# Side-chain requirements of a minibinder for a heme-degrading domain-containing protein

The binder covered a mixed surface on a heme-degrading domain-containing protein from Microbacteriaceae. This surface comprised the N-terminus, a charged stretch where a helix ran into a loop, and a proline- and valine-bearing patch bordered by acidic residues.

Target sequence: MFTLDDIDAQLDELQFETFDQEAAYALGTLAAEIVRERELALAVQIVIGDHIVYKAALGGVEEQTTSWLRRKSNVAKREKTASLAVRLREEAAGNELEINDEFAVSGGSFPLIVGGEIIGTITGSGEPDVVDHDVVTSALRSYLAN

Starting minibinder, 87 residues: SLFEEAEKKLKKLKEAVDNGEDAVSVFIHFRKLMKAAIKAGQVSKENRDSPIMRLAKPTLEKAAKVVGVKNVDELIDMFFGKDDYPH

This is the structural model for those sequences.
């Protein structure tokens, strides 16, 4: 579905000059609109560092999704890349996917990059991980095109 | 009718598959079909055999290939399995 090259191109494309809580609200709102338009059951969370600056649960997404949002975000922060890229890399290497109390190697978390530095993440959870990834990257593209 | 609404969603899924749309797009159309089929009483966790589901089967087989799962049952399991998996 996605290749590592596809995700590398997304990381180069989807960067910010600035990002603050107003931007987080606008970005999160665009992601929520995509979730509703696609009729998905998906939760969206945006963090700056560890500070949750946006969160929405849509389409009847289950309560346990909260744990997945944080754990996927932790992967993206630690690895400094999209959590889907980590999953694809680990599968190509034949490795077991790291899923524990703090980390979940599964797509849906994408780094917020300002001036070449990762300052937070946007994370979607509730659907297959490539679908989660596509929601958050579509929201990023929509936000940055305005 | 509810049955007619499910048929419309099936047509959209078939168009997406026939037009070579990607796995994410195909899965989104599949989800819309499943929601409509459930509303029409044509599919549940317990029963996947119905007029709509039989009509949809050739399209669902193609959709399963595009999405990258082994068969139609696995595709339907993705819909009813609401836990986040490493998928």
């Amino acid at each position: 579905m996605f290749t590592l090259d596809d995700i590398d191109a997304q990381l180069d494309e989807l960067q910010f000059e600035t990002f603050d809580q107003e931007a987080a609200y606008a970005l999160g709102t665009l992601a929520a609109e995509i979730v509703r338009e696609r009729e998905l059951a998906l939760a969206v969370q945006i963090v700056i560092g560890d500070h949750i600056v946006y969160k929405a649960a849509l389409g009847g997404v289950e309560e346990q999704t909260t744990s997945w949002l944080r754990r996927k975000s932790n992967v993206a922060k630690r690895e400094k890349t999209a959590s889907l890229a980590v999953r694809l890399r680990e599968e190509a290497a034949g490795n077991e996917l790291e899923i524990n109390d703090e980390f979940a190697v599964s797509g849906g978390s994408f780094p917020l990059i300002v001036g070449g530095e990762i300052i937070g993440t946007i994370t979607g959870s509730g659907e297959p991980d490539v679908v989660d990834h596509d929601v958050v990257t579509s929201a990023l593209r929509s936000y940055l095109a305005n | 009718s509810l049955f007619e609404e499910a048929e419309k969603k099936l047509k959209k899924l078939k168009e997406a598959v026939d037009n070579g749309e990607d796995a994410v797009s195909v899965f989104i159309h599949f989800r819309k079909l499943m929601k409509a089929a459930i509303k029409a009483g044509q599919v549940s966790k317990e029963n996947r055999d119905s007029p709509i589901m039989r009509l949809a089967k050739p399209t669902l087989e193609k959709a399963a290939k595009v999405v990258g799962v082994k068969n139609v049952d696995e595709l339907i399991d993705m819909f009813f399995g609401k836990d986040d998996y490493p998928h």

Initially, the binder's second helix laid V24 and F27 across the nonpolar patch (target P128, V130 and V131), while I28, R31, K32 and K35 met target R38 to L40. Each variant was compared with the best design so far, termed the reference. All structures and binding changes were computed, and none was measured.

## 1. A23->T + V24->A + M78->Y

Predicted affinity following A23->T + V24->A + M78->Y stayed near that of the reference. Binder T23 hydrogen-bonded to the target's M1 backbone and touched V131, while the smaller A24 left target V130 and D134 for R38. In the binder's fourth helix, Y78 kept methionine's contact with target P128 and added E127. The pose shifted, and gains may have offset losses. The starting design remained the reference.

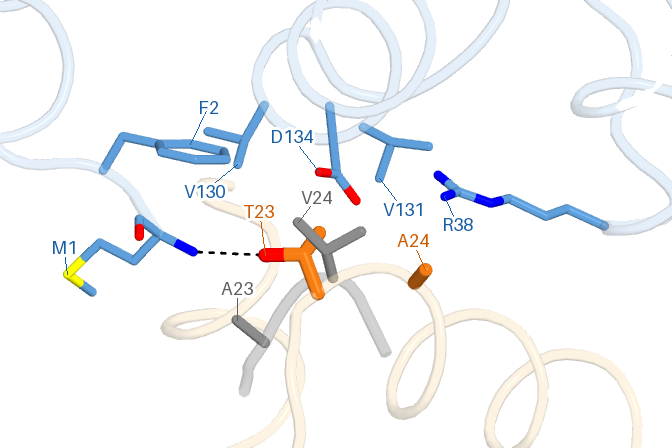
V24->A and A23->T near target M1, R38, V130 and V131, with old side chains gray, new ones orange and target residues blue. Dashes in these pictures mark polar contacts in a single prediction; a bond that most other predictions lack is treated as absent in the text.

## 2. V24->Y + K35->Y + M78->W

For V24->Y + K35->Y + M78->W, predicted binding deteriorated. Binder V24 had rested against target V130 and D134, K35 had formed a salt bridge with target E39, and M78 had touched target P128. The variant could not be placed reliably. Crowding by the rings or loss of the charge pair could have been responsible.

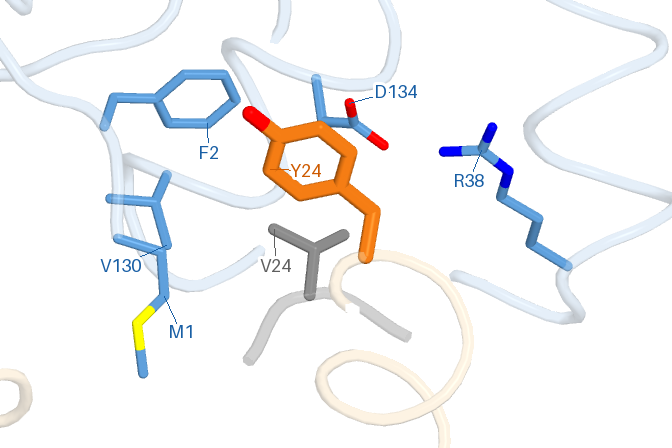
V24->Y beside target M1, F2, R38, V130 and D134.

## 3. I28->E + K35->R + H87->R

Following I28->E + K35->R + H87->R, modelled binding was reduced. Binder I28 and K35 had engaged target R38 and E39, while the terminal H87 only grazed target S106, E127 and D129. Although the new charges looked complementary to these neighbours, no dependable arrangement emerged, and the contacts did not explain the decline.

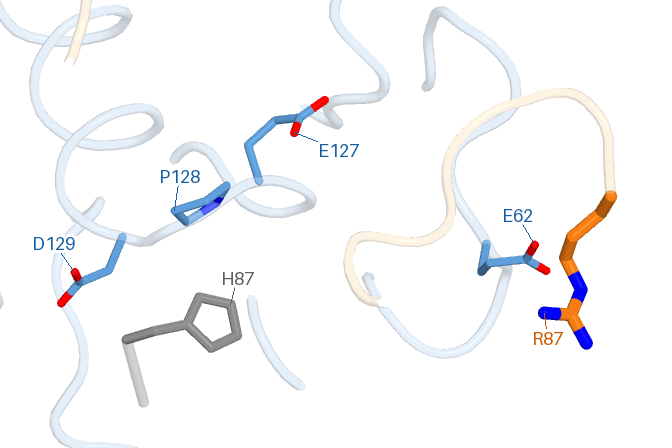
H87->R, overlaid on the reference pose, near target E62, E127, P128 and D129.

## 4. V24->A + D84->N

The V24->A + D84->N variant was predicted to bind more weakly than the reference. Its placement was uncertain. Binder loop residue D84 had made no lasting target contact, so trimming V24 away from target V130 and D134 was the more obvious suspect. If so, the companion mutations in trial 1 may have compensated for the same alanine.

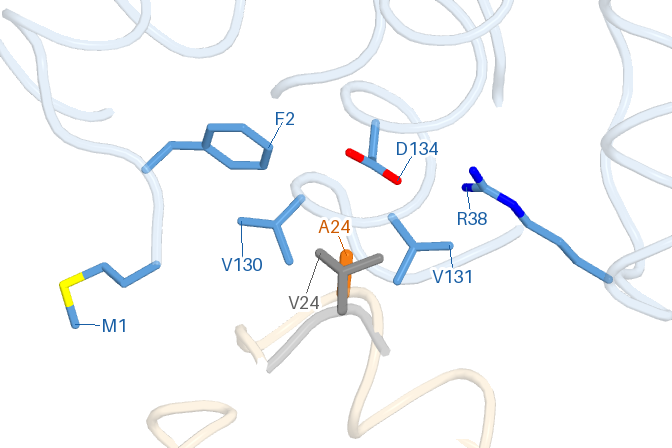
V24->A among target R38, V130, V131 and D134.

## 5. I28->V + K35->I + M78->G

Computed affinity decreased after I28->V + K35->I + M78->G. The original side chains had met target R38, E39 and P128, respectively, and their replacements could not be located with confidence. Shorter reach, a lost salt bridge and glycine's tendency to loosen helices were all plausible causes.

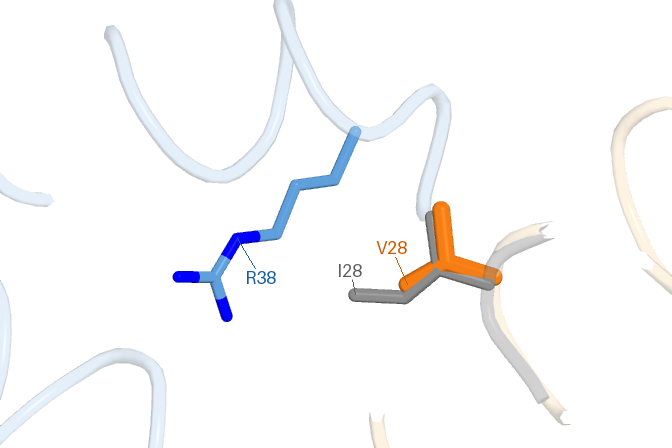
I28->V next to target R38.

## 6. G81->Y

With G81->Y, predicted binding improved. Neither glycine nor tyrosine at this binder loop position held a steady target contact. However, binder K82 and H87 gained hydrogen bonds to the backbone of target G126, against which H87 also settled. Replacing a flexible glycine may have favored a loop shape that presented these residues to the target. This variant became the reference.

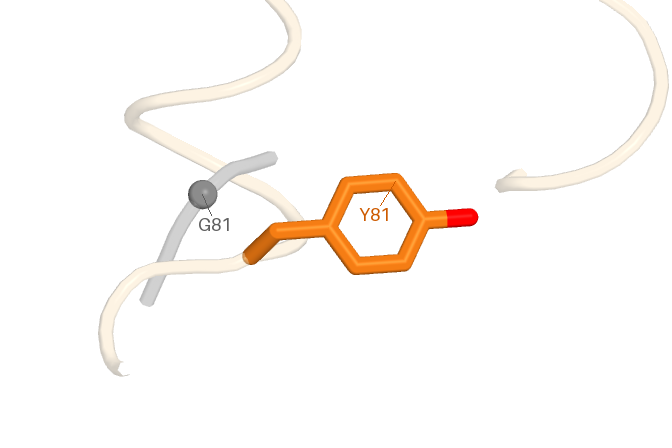
G81->Y, with no target residue close enough to be drawn.

## 7. K32->I

Following K32->I, modelled binding was reduced. Binder K32 had lain along target R38 and E39, whereas the variant had no well-defined position. Lysine's long, flexible chain and positive tip probably suited the acidic neighbourhood of target E37 and E39 better than a branched hydrocarbon did.

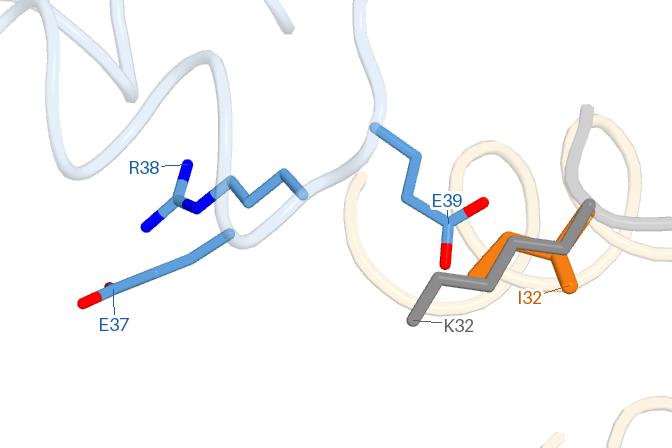
K32->I alongside target E37, R38 and E39.

## 8. F27->V + V66->I + H87->L

The F27->V + V66->I + H87->L variant had far weaker predicted binding than the reference. Binder F27 had covered target P128 and V131, and H87 had nestled against target W68 and G126, hydrogen-bonding to both. Binder V66, in the third helix, had lacked a regular partner. No trustworthy complex resulted, and losing either ring could have mattered.

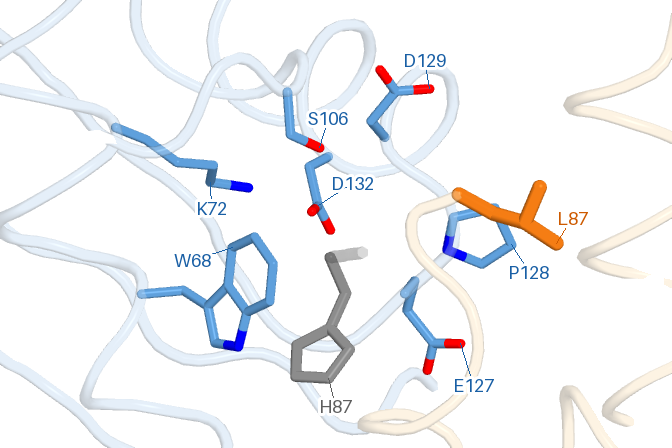
H87->L, overlaid on the reference pose, near target W68, K72 and E127.

## 9. F27->R

Predicted affinity fell sharply following F27->R. The binder's phenyl ring had lain on target P128 and V131, and the arginine variant found no convincing fit. This single mutation isolated the importance of position 27, probably because a charged group was a poor cover for those nonpolar side chains, even with target E127 nearby.

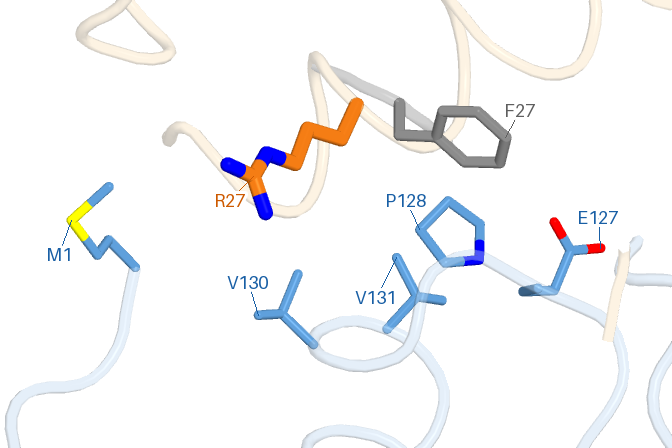
F27->R facing target E127, P128, V130 and V131.

## 10. V24->N

For V24->N, computed binding deteriorated greatly. Binder V24 had fitted against target V130, V131 and D134, but the new contacts could not be established. Asparagine is similar in size, so its polarity, or its poorer fit within a helix, was a likelier cause than bulk.

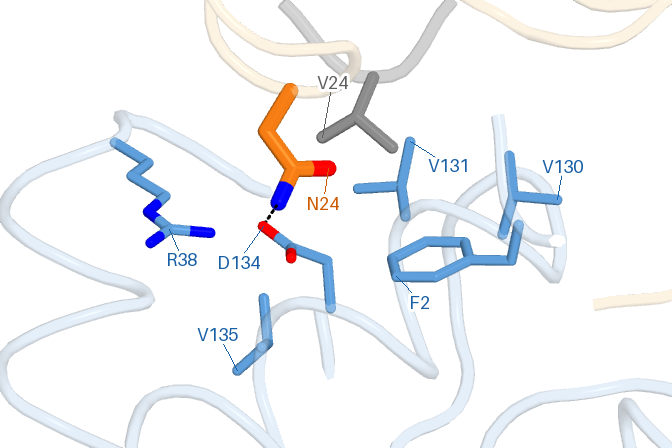
V24->N near target V130, V131, D134 and V135.

## 11. K32->E + K82->R

Following K32->E + K82->R, predicted binding was much reduced. Binder K32 had adjoined target R38 and E39, while K82 had bonded to the target's G126 backbone and formed a salt bridge with E127. The new geometry was unresolved. Since arginine preserved the charge, repulsion between binder E32 and target E39 seemed the simpler explanation, although neither mutation was tested alone.

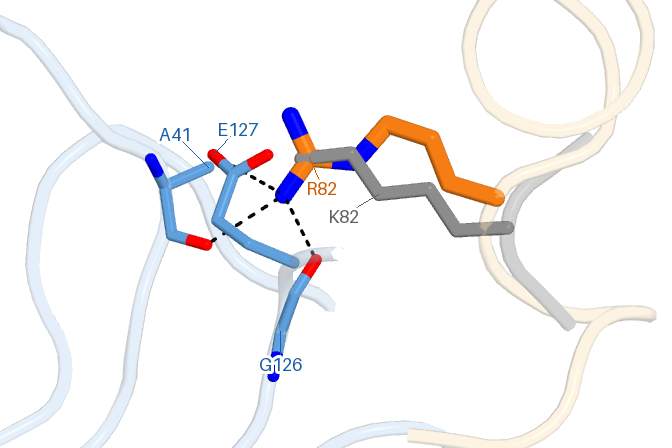
K82->R beside target A41, G126 and E127.

## 12. I28->W + K82->H

The I28->W + K82->H variant was expected to bind far more weakly than the reference. It gave no reliable pose. Tryptophan may have been too large where binder I28 had touched target R38. Histidine, shorter than lysine and mostly neutral, was also unlikely to preserve the salt bridge between binder K82 and target E127.

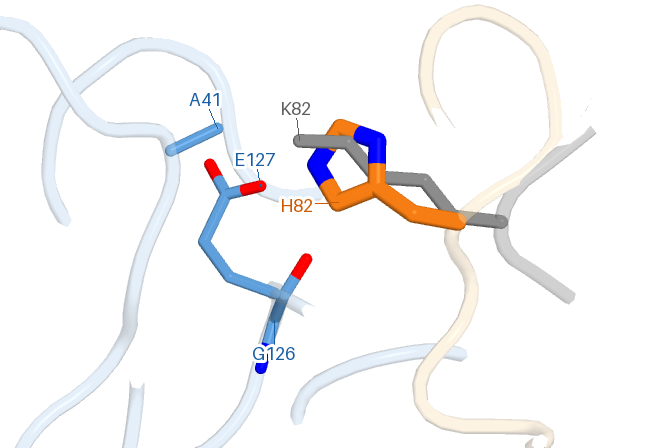
K82->H, overlaid on the reference pose, near target A41, G126 and E127.

## 13. S25->E + R31->H

Predicted affinity increased following S25->E + R31->H. Binder S25 had lacked a steady partner, whereas E25 formed a salt bridge with target R38. Binder R31 had engaged the target's E39 backbone, L40 and E127, but H31 instead leaned on target P128. As the pose shifted, binder V24 reached target F2, and I28 parted from target R38. The new charge pair may have helped, but its effect could not be separated from the histidine's. Both mutations were carried forward.

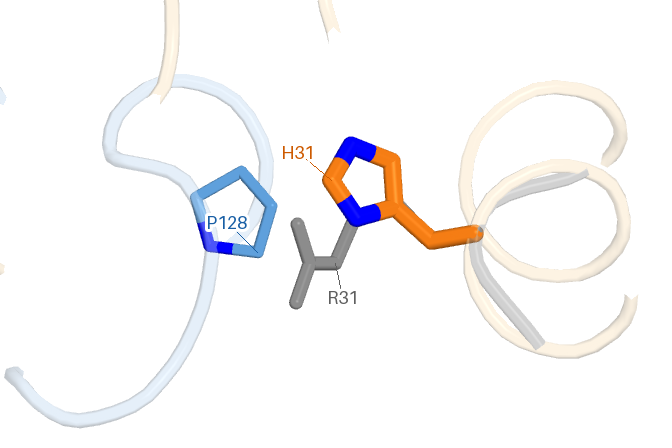
R31->H near target P128, with the old binder laid onto the new pose.

## 14. F27->D

With F27->D, modelled binding deteriorated severely. In the reference, binder F27 had contacted target M1, P128 and V130, while the aspartate variant could not be positioned with any certainty. Charges of both signs had now fared badly here, suggesting a need for a broad, uncharged surface.

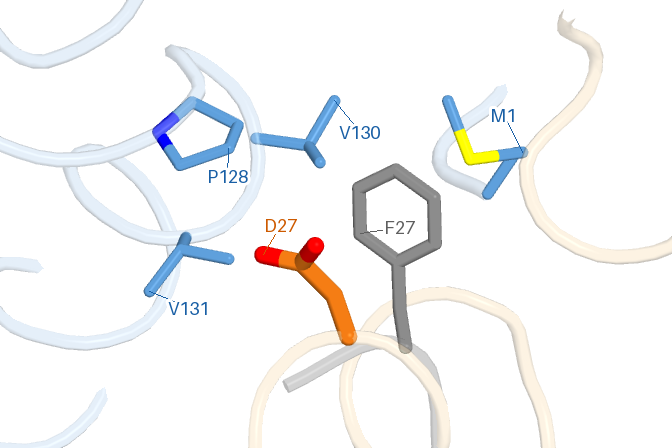
F27->D among target M1, P128, V130 and V131.

## 15. V67->W

Following V67->W, predicted binding was greatly enhanced. From the binder's third helix, valine had only brushed target M1, whereas tryptophan spread over M1, P128, V130 and V131. The large ring probably buried nonpolar surface beyond valine's reach. The pose shifted again, and target R38 regained binder I28 while losing its salt bridge to E25. The variant became the reference.

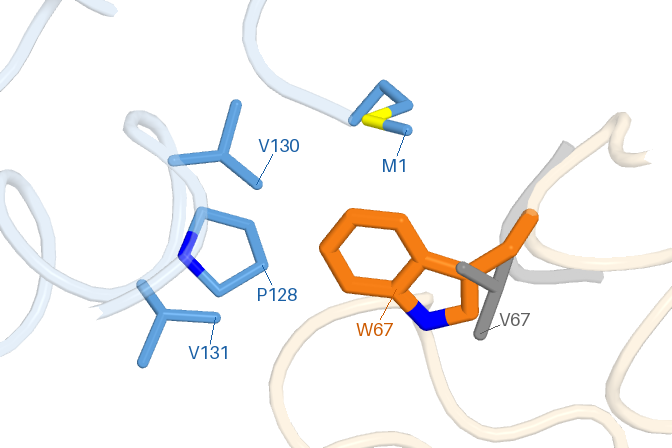
V67->W against target M1, P128, V130 and V131, with the old binder laid onto the new pose.

## 16. F27->Y + K35->L + W67->V

The F27->Y + K35->L + W67->V variant was predicted to bind more strongly than the reference. Binder Y27 kept a ring on target P128 and V131 and added a hydrogen bond to E127. Binder L35 still touched target E39, without lysine's bond to its backbone, and the restored V67 gave up tryptophan's contacts. Tyrosine plausibly suited the boundary between nonpolar and acidic surface, but no mutation was isolated, and the contacts did not fully explain why tryptophan could be spared. All three mutations were retained.

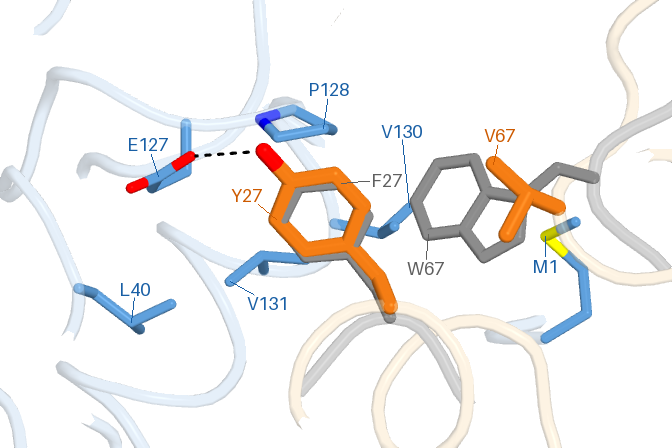
F27->Y and W67->V near target M1, E127, P128 and V131.

## 17. Y27->E + D83->L + H87->N

Computed affinity dropped steeply after Y27->E + D83->L + H87->N. Binder Y27 had spanned target E127, P128 and V131, D83 had hydrogen-bonded to target Q64, and H87 had engaged target W68, K72, G126 and E127. No credible placement remained. Any relief of repulsion between binder D83 and target E62 was apparently outweighed. The result agreed with earlier charged substitutions at position 27, though the loop mutations may have contributed.

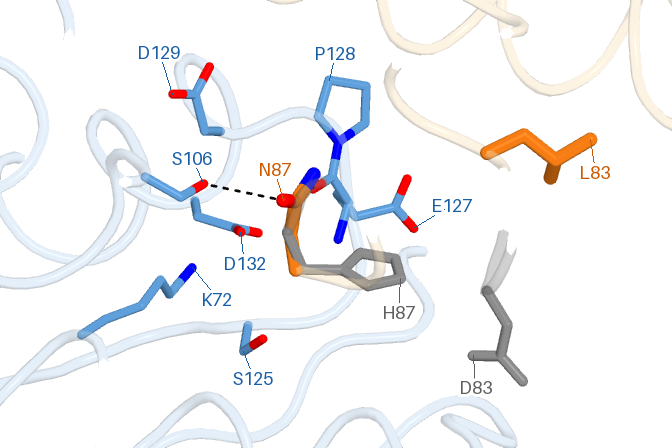
H87->N and D83->L, with target K72, S125, E127 and D129.

## The resulting design and the target's preferences

The design from trial 16 ranked best, with a confidently modelled interface and far stronger predicted binding than the start. It carried S25->E + F27->Y + R31->H + K35->L + G81->Y.

Final sequence: SLFEEAEKKLKKLKEAVDNGEDAVEVYIHFHKLMLAAIKAGQVSKENRDSPIMRLAKPTLEKAAKVVGVKNVDELIDMFFYKDDYPH

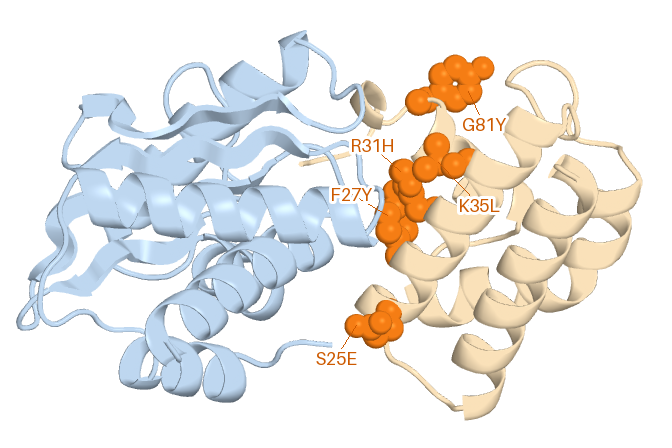
The final complex, with the target pale blue, the binder pale orange and side chains differing from the start as orange spheres.

The predictions favored nonpolar cover for target P128, V130 and V131, supplied by a compact valine at binder position 24 and an aromatic ring at 27, with M78 alongside. Tyrosine at 27 also reached target E127. Tryptophan at binder position 67 helped greatly alongside F27, but the best design did without it.

Along target E37 to L40, the favored binder combination was I28, a hydrogen-bonding H31, a long, positive K32 and L35. Of these, only K32 was tested alone. Binder E25 arrived with H31, but its salt bridge did not persist. In the binder's terminal loop, the predictions preferred tyrosine to glycine at 81, with K82 pairing with target E127, D83 bonding to target Q64, and H87 lying against target W68 and G126.

The clearest mutations to avoid, according to the predictions, were a charge at binder position 27, polar asparagine at 24 and replacement of the lysine at 32. Variants altering binder I28, K82 or H87 also ranked lower, though always with other mutations present.